# Substitutions in a minibinder against a Draconibacterium nitroreductase family protein

The target was a nitroreductase family protein from Draconibacterium.

Target sequence: MNRRNSLKAGASILAGLTVAPVLSATGKSLASASDDSFWEVVKNRRSVRAYKSDPVSDADLKKIVDAARMAPTAGNQQPWKFLVITDKKKIEALKNAKLKETEAYLTDTKKLQGEELKKQLDENEKQLSKGYLSAPAYIVVLTDNNSTYPQYNHWDGPLAAANLMLAARALGYGTVHITDSFSEDLTRKVFNIPENYTRVCFTPVGVPVEWPEKEKRAFDEFVVNNSF

Starting binder sequence: SDMDDMNLFEIISLHQKLLRDAKENEEILAEHPSPELAAILAENKAVFDQLAPSSDKKEMIRLMKQLLRLTHQFDQQYIKELAAQ

In silico complex, binder last:
Amino acid sequence: MNRRNSLKAGASILAGLTVAPVLSATGKSLASASDDSFWEVVKNRRSVRAYKSDPVSDADLKKIVDAARMAPTAGNQQPWKFLVITDKKKIEALKNAKLKETEAYLTDTKKLQGEELKKQLDENEKQLSKGYLSAPAYIVVLTDNNSTYPQYNHWDGPLAAANLMLAARALGYGTVHITDSFSEDLTRKVFNIPENYTRVCFTPVGVPVEWPEKEKRAFDEFVVNNSF
Amino acid sequence: SDMDDMNLFEIISLHQKLLRDAKENEEILAEHPSPELAAILAENKAVFDQLAPSSDKKEMIRLMKQLLRLTHQFDQQYIKELAAQ
């Protein structure tokens, strides 16, 4: 599934749901659910691109996916599948496949060779290993093109992804909606995702190295009352 | 801009994405001939032609911003034409 099919459905899905965090990941298990309000979770969720190696428990991953699957859907169709990846061998395979694409780009498009090629490949591997692929866990959110109302998958899927990211934040984990860095075709091939699924979201899940600061524009820029 | 803060991995990944989109848009045009889509794709190609292997980060980002706008214009025009069928 690719951009062409998304365009034929008349929708584009954008990344970038971001809220400023207040809570710090201090190594305690998450503040209990009773210590965090929903509003603090929403305000404090951030796109995190570097993660500590601290484990994410199977119980926490289950809570995150359970929250994701509770999102609203057209006709209660629940058109999704959640691929949970904790196997480091699968993530290493994704890294190697991405680096192959990067090498082809550097040789064929940038015309690099020799020491400059090696230098840029090494830097790309470093940035990837310390960044997007530094987390202990990953989730792929998928929608089934064979759902009851497939024309509404593009609304349903992103709602599950939003719930997923908020639940992760409530547990003290960072996430990021990865879009351009790993093509849908790349993750499909590496993870053997069947052709009937469309990727909605690919995200790490882990304890952040740090919570990013992001400026939010003023409320009144986004709100119109009763009419334009 | 957030694009101005991209690291090398992100810049390369975005350029790869733009190349894939251009190829897909050529396939779309072949299946759905349209003078309006052809004009947008021709402009897109002209911007790609300005990207030299020696282009530095600043020039790559400048040209990739133009390519993102043109890809969006292509998408919007294609959606409009499909809706008119």

All structures, and the effect of every substitution, were predicted by a model rather than measured.

## Trial 1: p.Phe9Leu

If tested, p.Phe9Leu should come out about level with the running best, the starting design. In the binder's first helix, Phe9 nestled among target Lys98, Asn124, Leu128, Tyr132, Ser181 and Phe182, its backbone hydrogen bonded to target Gln127. The smaller leucine retained only Leu128. The contacts did not explain why this loss was tolerated, and Phe9 stayed.

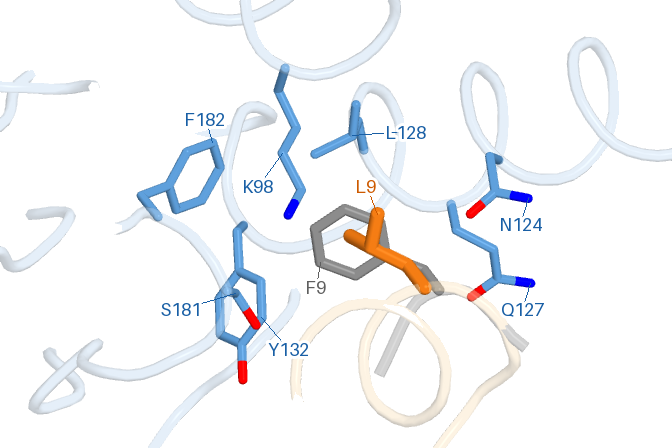
The p.Phe9Leu site, with the old side chain gray, the new one orange, and target residues including Lys98, Leu128 and Tyr132 blue. Only one of the repeated predictions is pictured each time, with dashes for its possible hydrogen bonds; some don't hold up in repeat predictions, and the text doesn't count them.

## Trial 2: p.Glu43Gln

There was reason to expect that p.Glu43Gln would make binding neither stronger nor weaker. Neither side chain at this second-helix position engaged the target steadily, so the negative charge probably mattered little. The substitution was not kept.

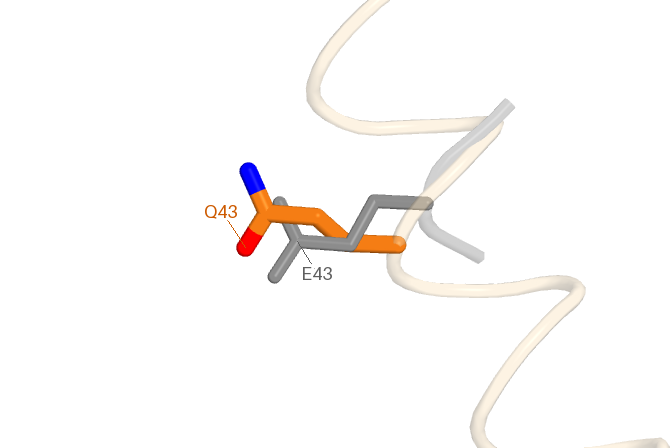
The p.Glu43Gln site, with no target residue near enough to draw.

## Trial 3: p.Leu82Phe

Once p.Leu82Phe was made, the predicted interaction was preserved much as in the running best. Leu82, in the binder's third helix, rested against target Lys8, whereas phenylalanine found no lasting partner. That contact appeared dispensable, and the running best was unchanged.

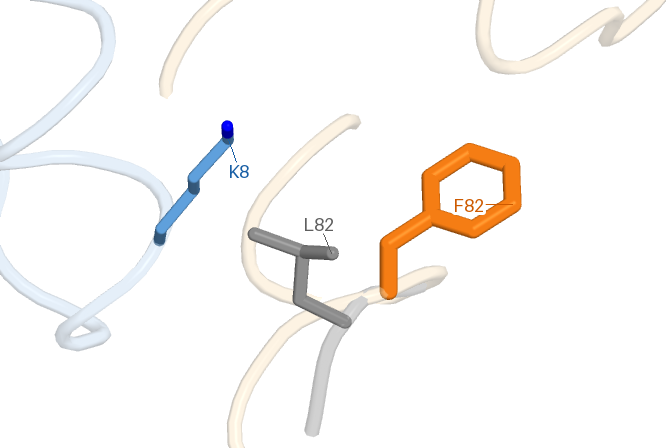
The p.Leu82Phe site beside target Lys8.

## Trial 4: p.Ile12Val

From what the model said, p.Ile12Val likely had no effect on binding. Valine, one carbon smaller but similarly branched, maintained this first-helix position's packing against target Tyr105. Binder Leu8 also reached target Asn124, and binder Arg20 hydrogen bonded to the backbone of target Asp180, without evident benefit. Isoleucine was retained.

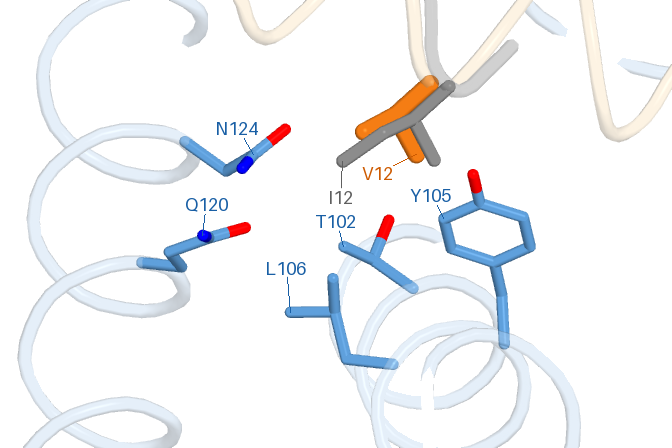
The p.Ile12Val site among target residues including Thr102, Tyr105 and Leu106.

## Trial 5: p.Ser13Thr

For the binder in complex with the target, p.Ser13Thr was predicted to reduce affinity. Both first-helix side chains hydrogen bonded to target Lys98 and touched target Ser181, but binder Glu10 lost its hydrogen bond to target Tyr132. Threonine's extra methyl group may have nudged the helix in a tight space. Serine stayed.

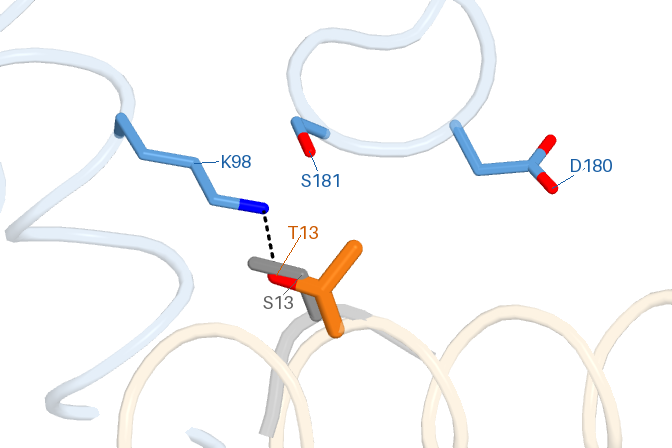
The p.Ser13Thr site with target Lys98, Asp180 and Ser181.

## Trial 6: p.Arg20Met + p.Glu24Asp

In a test, p.Arg20Met + p.Glu24Asp should fall behind the running best. In the binder's first helix, Arg20 grazed target Asp180 and Ser183, while methionine grazed only the latter. Binder Glu24 lay against target Arg3 and Arg4, forming a salt bridge with the former and a hydrogen bond to the latter's backbone. Aspartate held neither. Its shorter reach was a plausible cause, though the substitutions were not tried separately. Both were discarded.

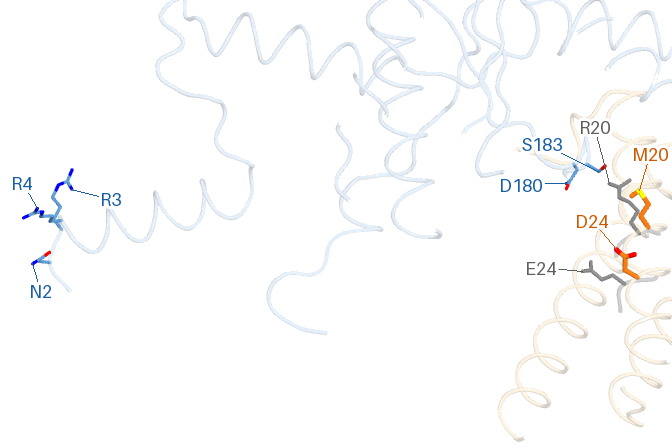
The p.Arg20Met + p.Glu24Asp sites with target residues including Arg3, Arg4, Asp180 and Ser183.

## Trial 7: p.Pro53Ala

There were grounds to expect stronger binding from p.Pro53Ala. At the end of the binder's second helix, Pro53 touched target Lys110 and Lys111, its backbone hydrogen bonded to Lys110. Alanine made no steady contact, but the backbones of binder Leu51 and Ser54 gained hydrogen bonds to target Lys110. Removing the rigid proline ring may have let this segment settle around the lysine. The variant became the running best.

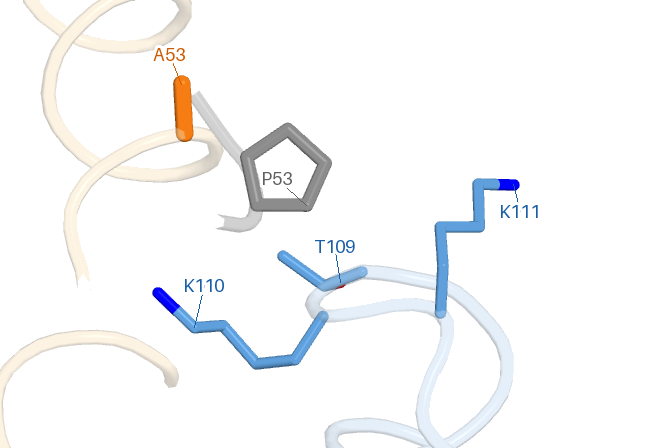
The p.Pro53Ala site with target Thr109, Lys110 and Lys111.

## Trial 8: p.Asp21Ala + p.Glu27Val

With p.Asp21Ala + p.Glu27Val in place, the modelled interaction was undermined. In the binder's first helix, Asp21 had held target Arg3 through packing, a salt bridge and a backbone hydrogen bond, and binder Glu27 had paired with target Arg4. Alanine lost hold and valine merely brushed Arg4. A new salt bridge from binder Lys17 to target Asp180 apparently did not compensate. Neither substitution could be blamed alone, and both were dropped.

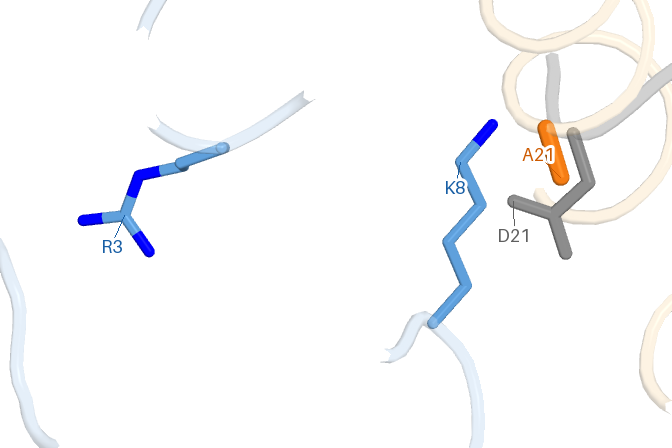
The p.Asp21Ala site with target Arg3 and Lys8.

## Trial 9: p.Glu31Ala

According to the model, p.Glu31Ala likely left binding unchanged. Late in the binder's first helix, Glu31 formed a salt bridge with target Arg4, which alanine could not replace. Charge pairs exposed to water often contribute little, as may have happened here. The substitution was not adopted.

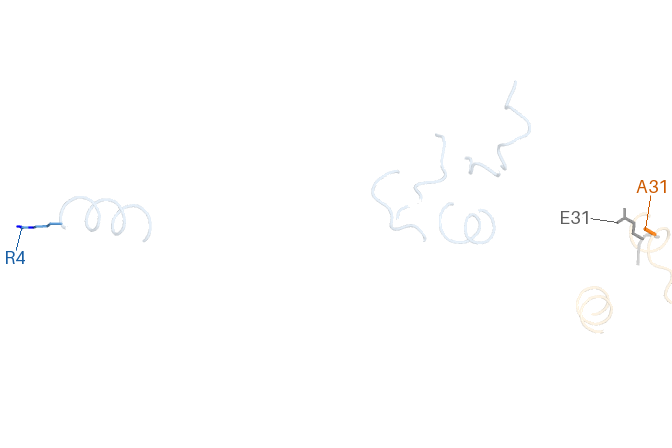
The p.Glu31Ala site beside target Arg4.

## Trial 10: p.His15Tyr + p.Ile28Leu

In the complex, p.His15Tyr + p.Ile28Leu was computed to be a strongly affinity-reducing change. In the binder's first helix, His15 had packed against and hydrogen bonded to target Tyr105, while binder Ile28 only skimmed target Arg4 and Leu7. The variant could not be placed reliably, so its contacts were unknown. Crowding by the larger tyrosine was plausible, but its effect was not isolated. Neither substitution was kept.

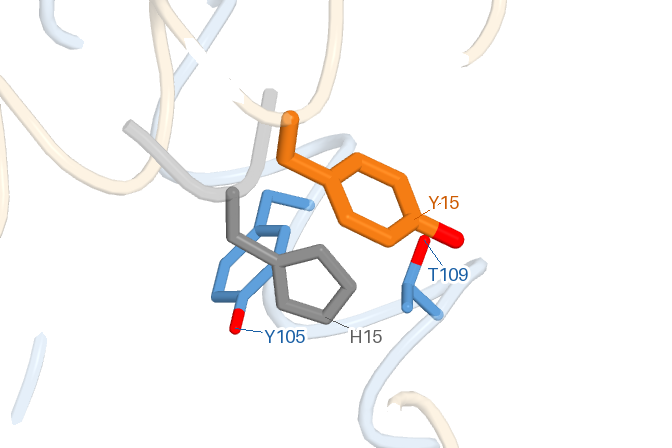
The p.His15Tyr site with target Tyr105 and Thr109.

## Trial 11: p.Ile79Ala

If tested, p.Ile79Ala should roughly match the running best. Ile79, in the binder's third helix, made a hydrophobic contact with target Leu7 that the smaller alanine lost. As with binder Leu82, packing against the target's N-terminal segment seemed expendable. The running best stood.

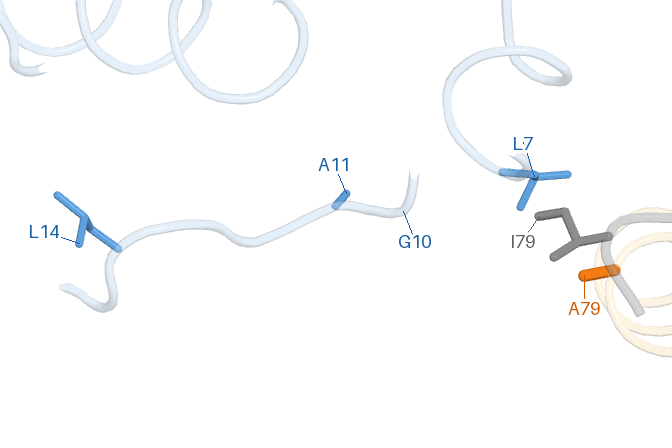
The p.Ile79Ala site with target Leu7, Gly10, Ala11 and Leu14.

## Trial 12: p.Gln16Met + p.Met60Glu

There was reason to expect that p.Gln16Met + p.Met60Glu would strengthen binding. In the binder's first helix, Gln16 had hydrogen bonded to target Lys98 and the backbone of target Glu101. Methionine gave up these bonds, packed against Glu101 and preserved contact with target Tyr105.

In the binder's third helix, Met60 had only grazed target Tyr105 and Lys110, whereas glutamate formed a salt bridge with Lys110. Binder Ala52 lost its backbone hydrogen bond to that lysine. Nonpolar packing, charge pairing or both could have produced the gain. Both substitutions joined the running best.

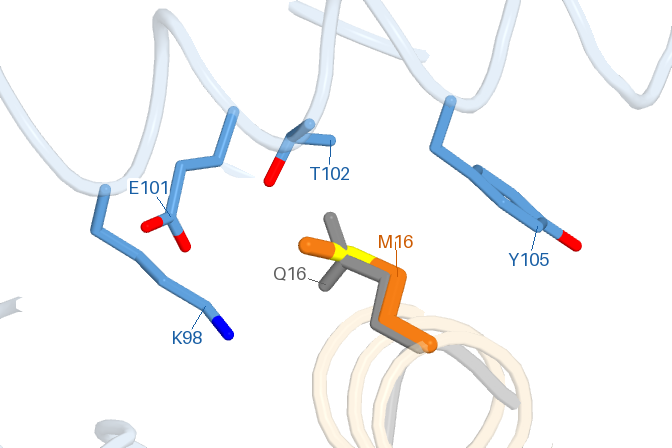
The p.Gln16Met site with target Lys98, Glu101, Thr102 and Tyr105.

## Trial 13: p.Asp2Asn

After p.Asp2Asn was made, the predicted interaction was essentially preserved. Asp2, in the binder's opening loop, formed a salt bridge with target Lys214, while neutral asparagine had no steady partner. A pairing so near the chain's end may have been too mobile to matter. Aspartate remained.

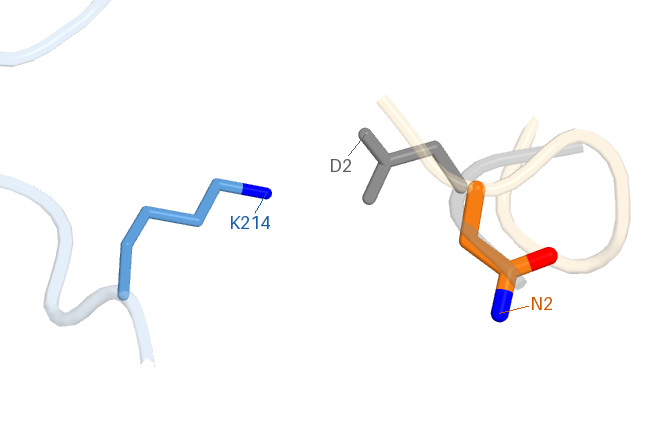
The p.Asp2Asn site beside target Lys214.

## Trial 14: p.Ile12Met

The model indicated that p.Ile12Met likely diminished binding. Methionine kept target Tyr105 but exchanged target Thr102 for Leu106. Nearby, binder Leu8 lost its packing with target Glu123 and its backbone hydrogen bond to target Gln127, and binder Phe9 left target Phe182. Since valine had been tolerated, this position seemed to prefer a compact, branched side chain to a long, flexible one. Isoleucine stayed.

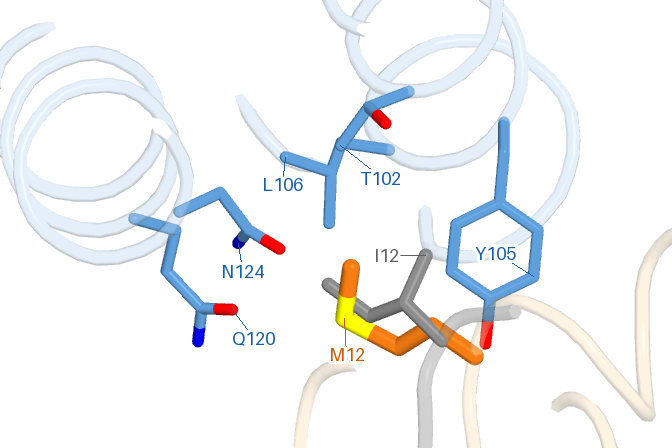
The p.Ile12Met site among target residues including Thr102, Tyr105 and Leu106.

## Trial 15: p.Ala22Ile

For the bound complex, p.Ala22Ile was predicted to enhance affinity greatly. Neither residue at this first-helix position touched the target steadily. However, binder Leu19 and Phe48 gained packing against target Tyr105, and binder Ile12 shifted from target Thr102 to Leu106. Binder Phe9 lost target Phe182, and binder Leu51 lost its backbone hydrogen bond to target Lys110.

The larger hydrophobic side chain may have acted indirectly, adjusting how the binder's helices closed around target Tyr105. The substitution was carried forward.

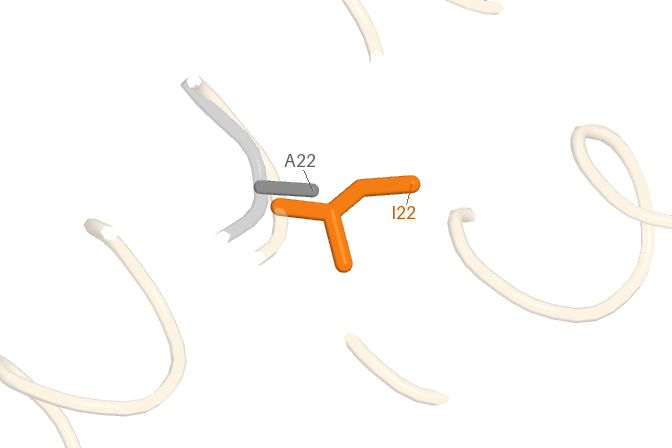
The p.Ala22Ile site, with the old binder laid onto the new pose and no target residue near enough to draw.

## Trial 16: p.Lys17Pro + p.Glu27Pro

If tested, p.Lys17Pro + p.Glu27Pro should come out far behind the running best. Binder Lys17 had leaned on target Asp180, while binder Glu27 by then had no steady partner. The variant had no reliable placement on the target. Proline lacks the backbone amide hydrogen that a helix needs, so either substitution could have disrupted the first helix. Both were rejected.

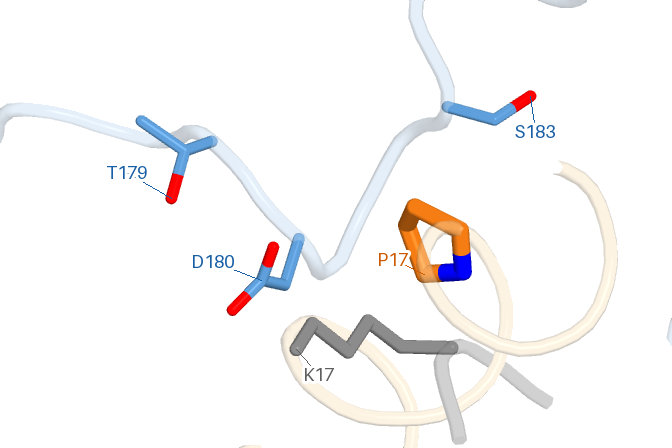
The p.Lys17Pro site near target Thr179, Asp180 and Ser183, with the variant laid onto the earlier design's pose.

## The final design

The best design overall carried p.Gln16Met + p.Ala22Ile + p.Pro53Ala + p.Met60Glu. It was predicted to bind far better than the starting design, with a confidently modelled interface.

Final binder sequence: SDMDDMNLFEIISLHMKLLRDIKENEEILAEHPSPELAAILAENKAVFDQLAASSDKKEEIRLMKQLLRLTHQFDQQYIKELAAQ

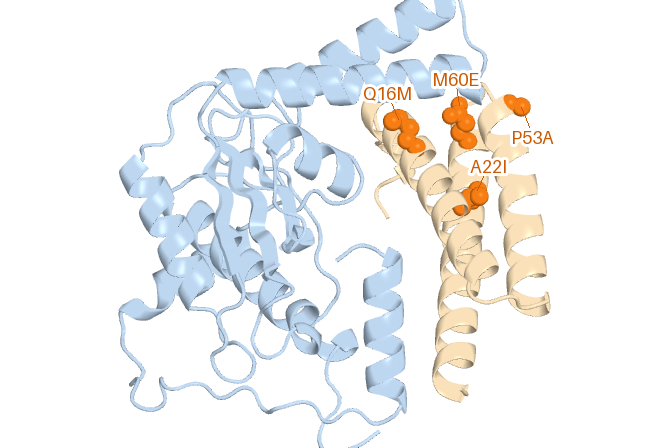
The final complex, with the target pale blue, the binder pale orange and side chains differing from the start as orange spheres.

## What this target wanted from a binder

The predictions favored largely hydrophobic packing around target Tyr105, supplied by binder Ile12, Met16, Leu19 and Phe48, with binder His15 adding a hydrogen bond. They preferred a compact, branched residue at binder position 12 and isoleucine over alanine at 22, outside the contact surface. Binder Phe9 filled a neighboring site, although leucine was tolerated.

Among polar positions, the predictions favored a small serine at binder position 13, facing target Lys98. Binder Glu10 engaged target Arg49 and Tyr132, and binder Lys17 and Arg20 met target Asp180. Alanine was preferred to proline at binder position 53, where the flanking backbone held target Lys110. Binder Glu60 was tried only alongside Met16, and its salt bridge was absent from the final interface.

The predictions argued against threonine at binder position 13, methionine at 12, the paired first-helix prolines and p.His15Tyr + p.Ile28Leu. Paired substitutions that shortened binder Glu24 or neutralized binder Asp21 and Glu27 also fared worse, although the final design had no steady contact with their former partners, target Arg3 and Arg4.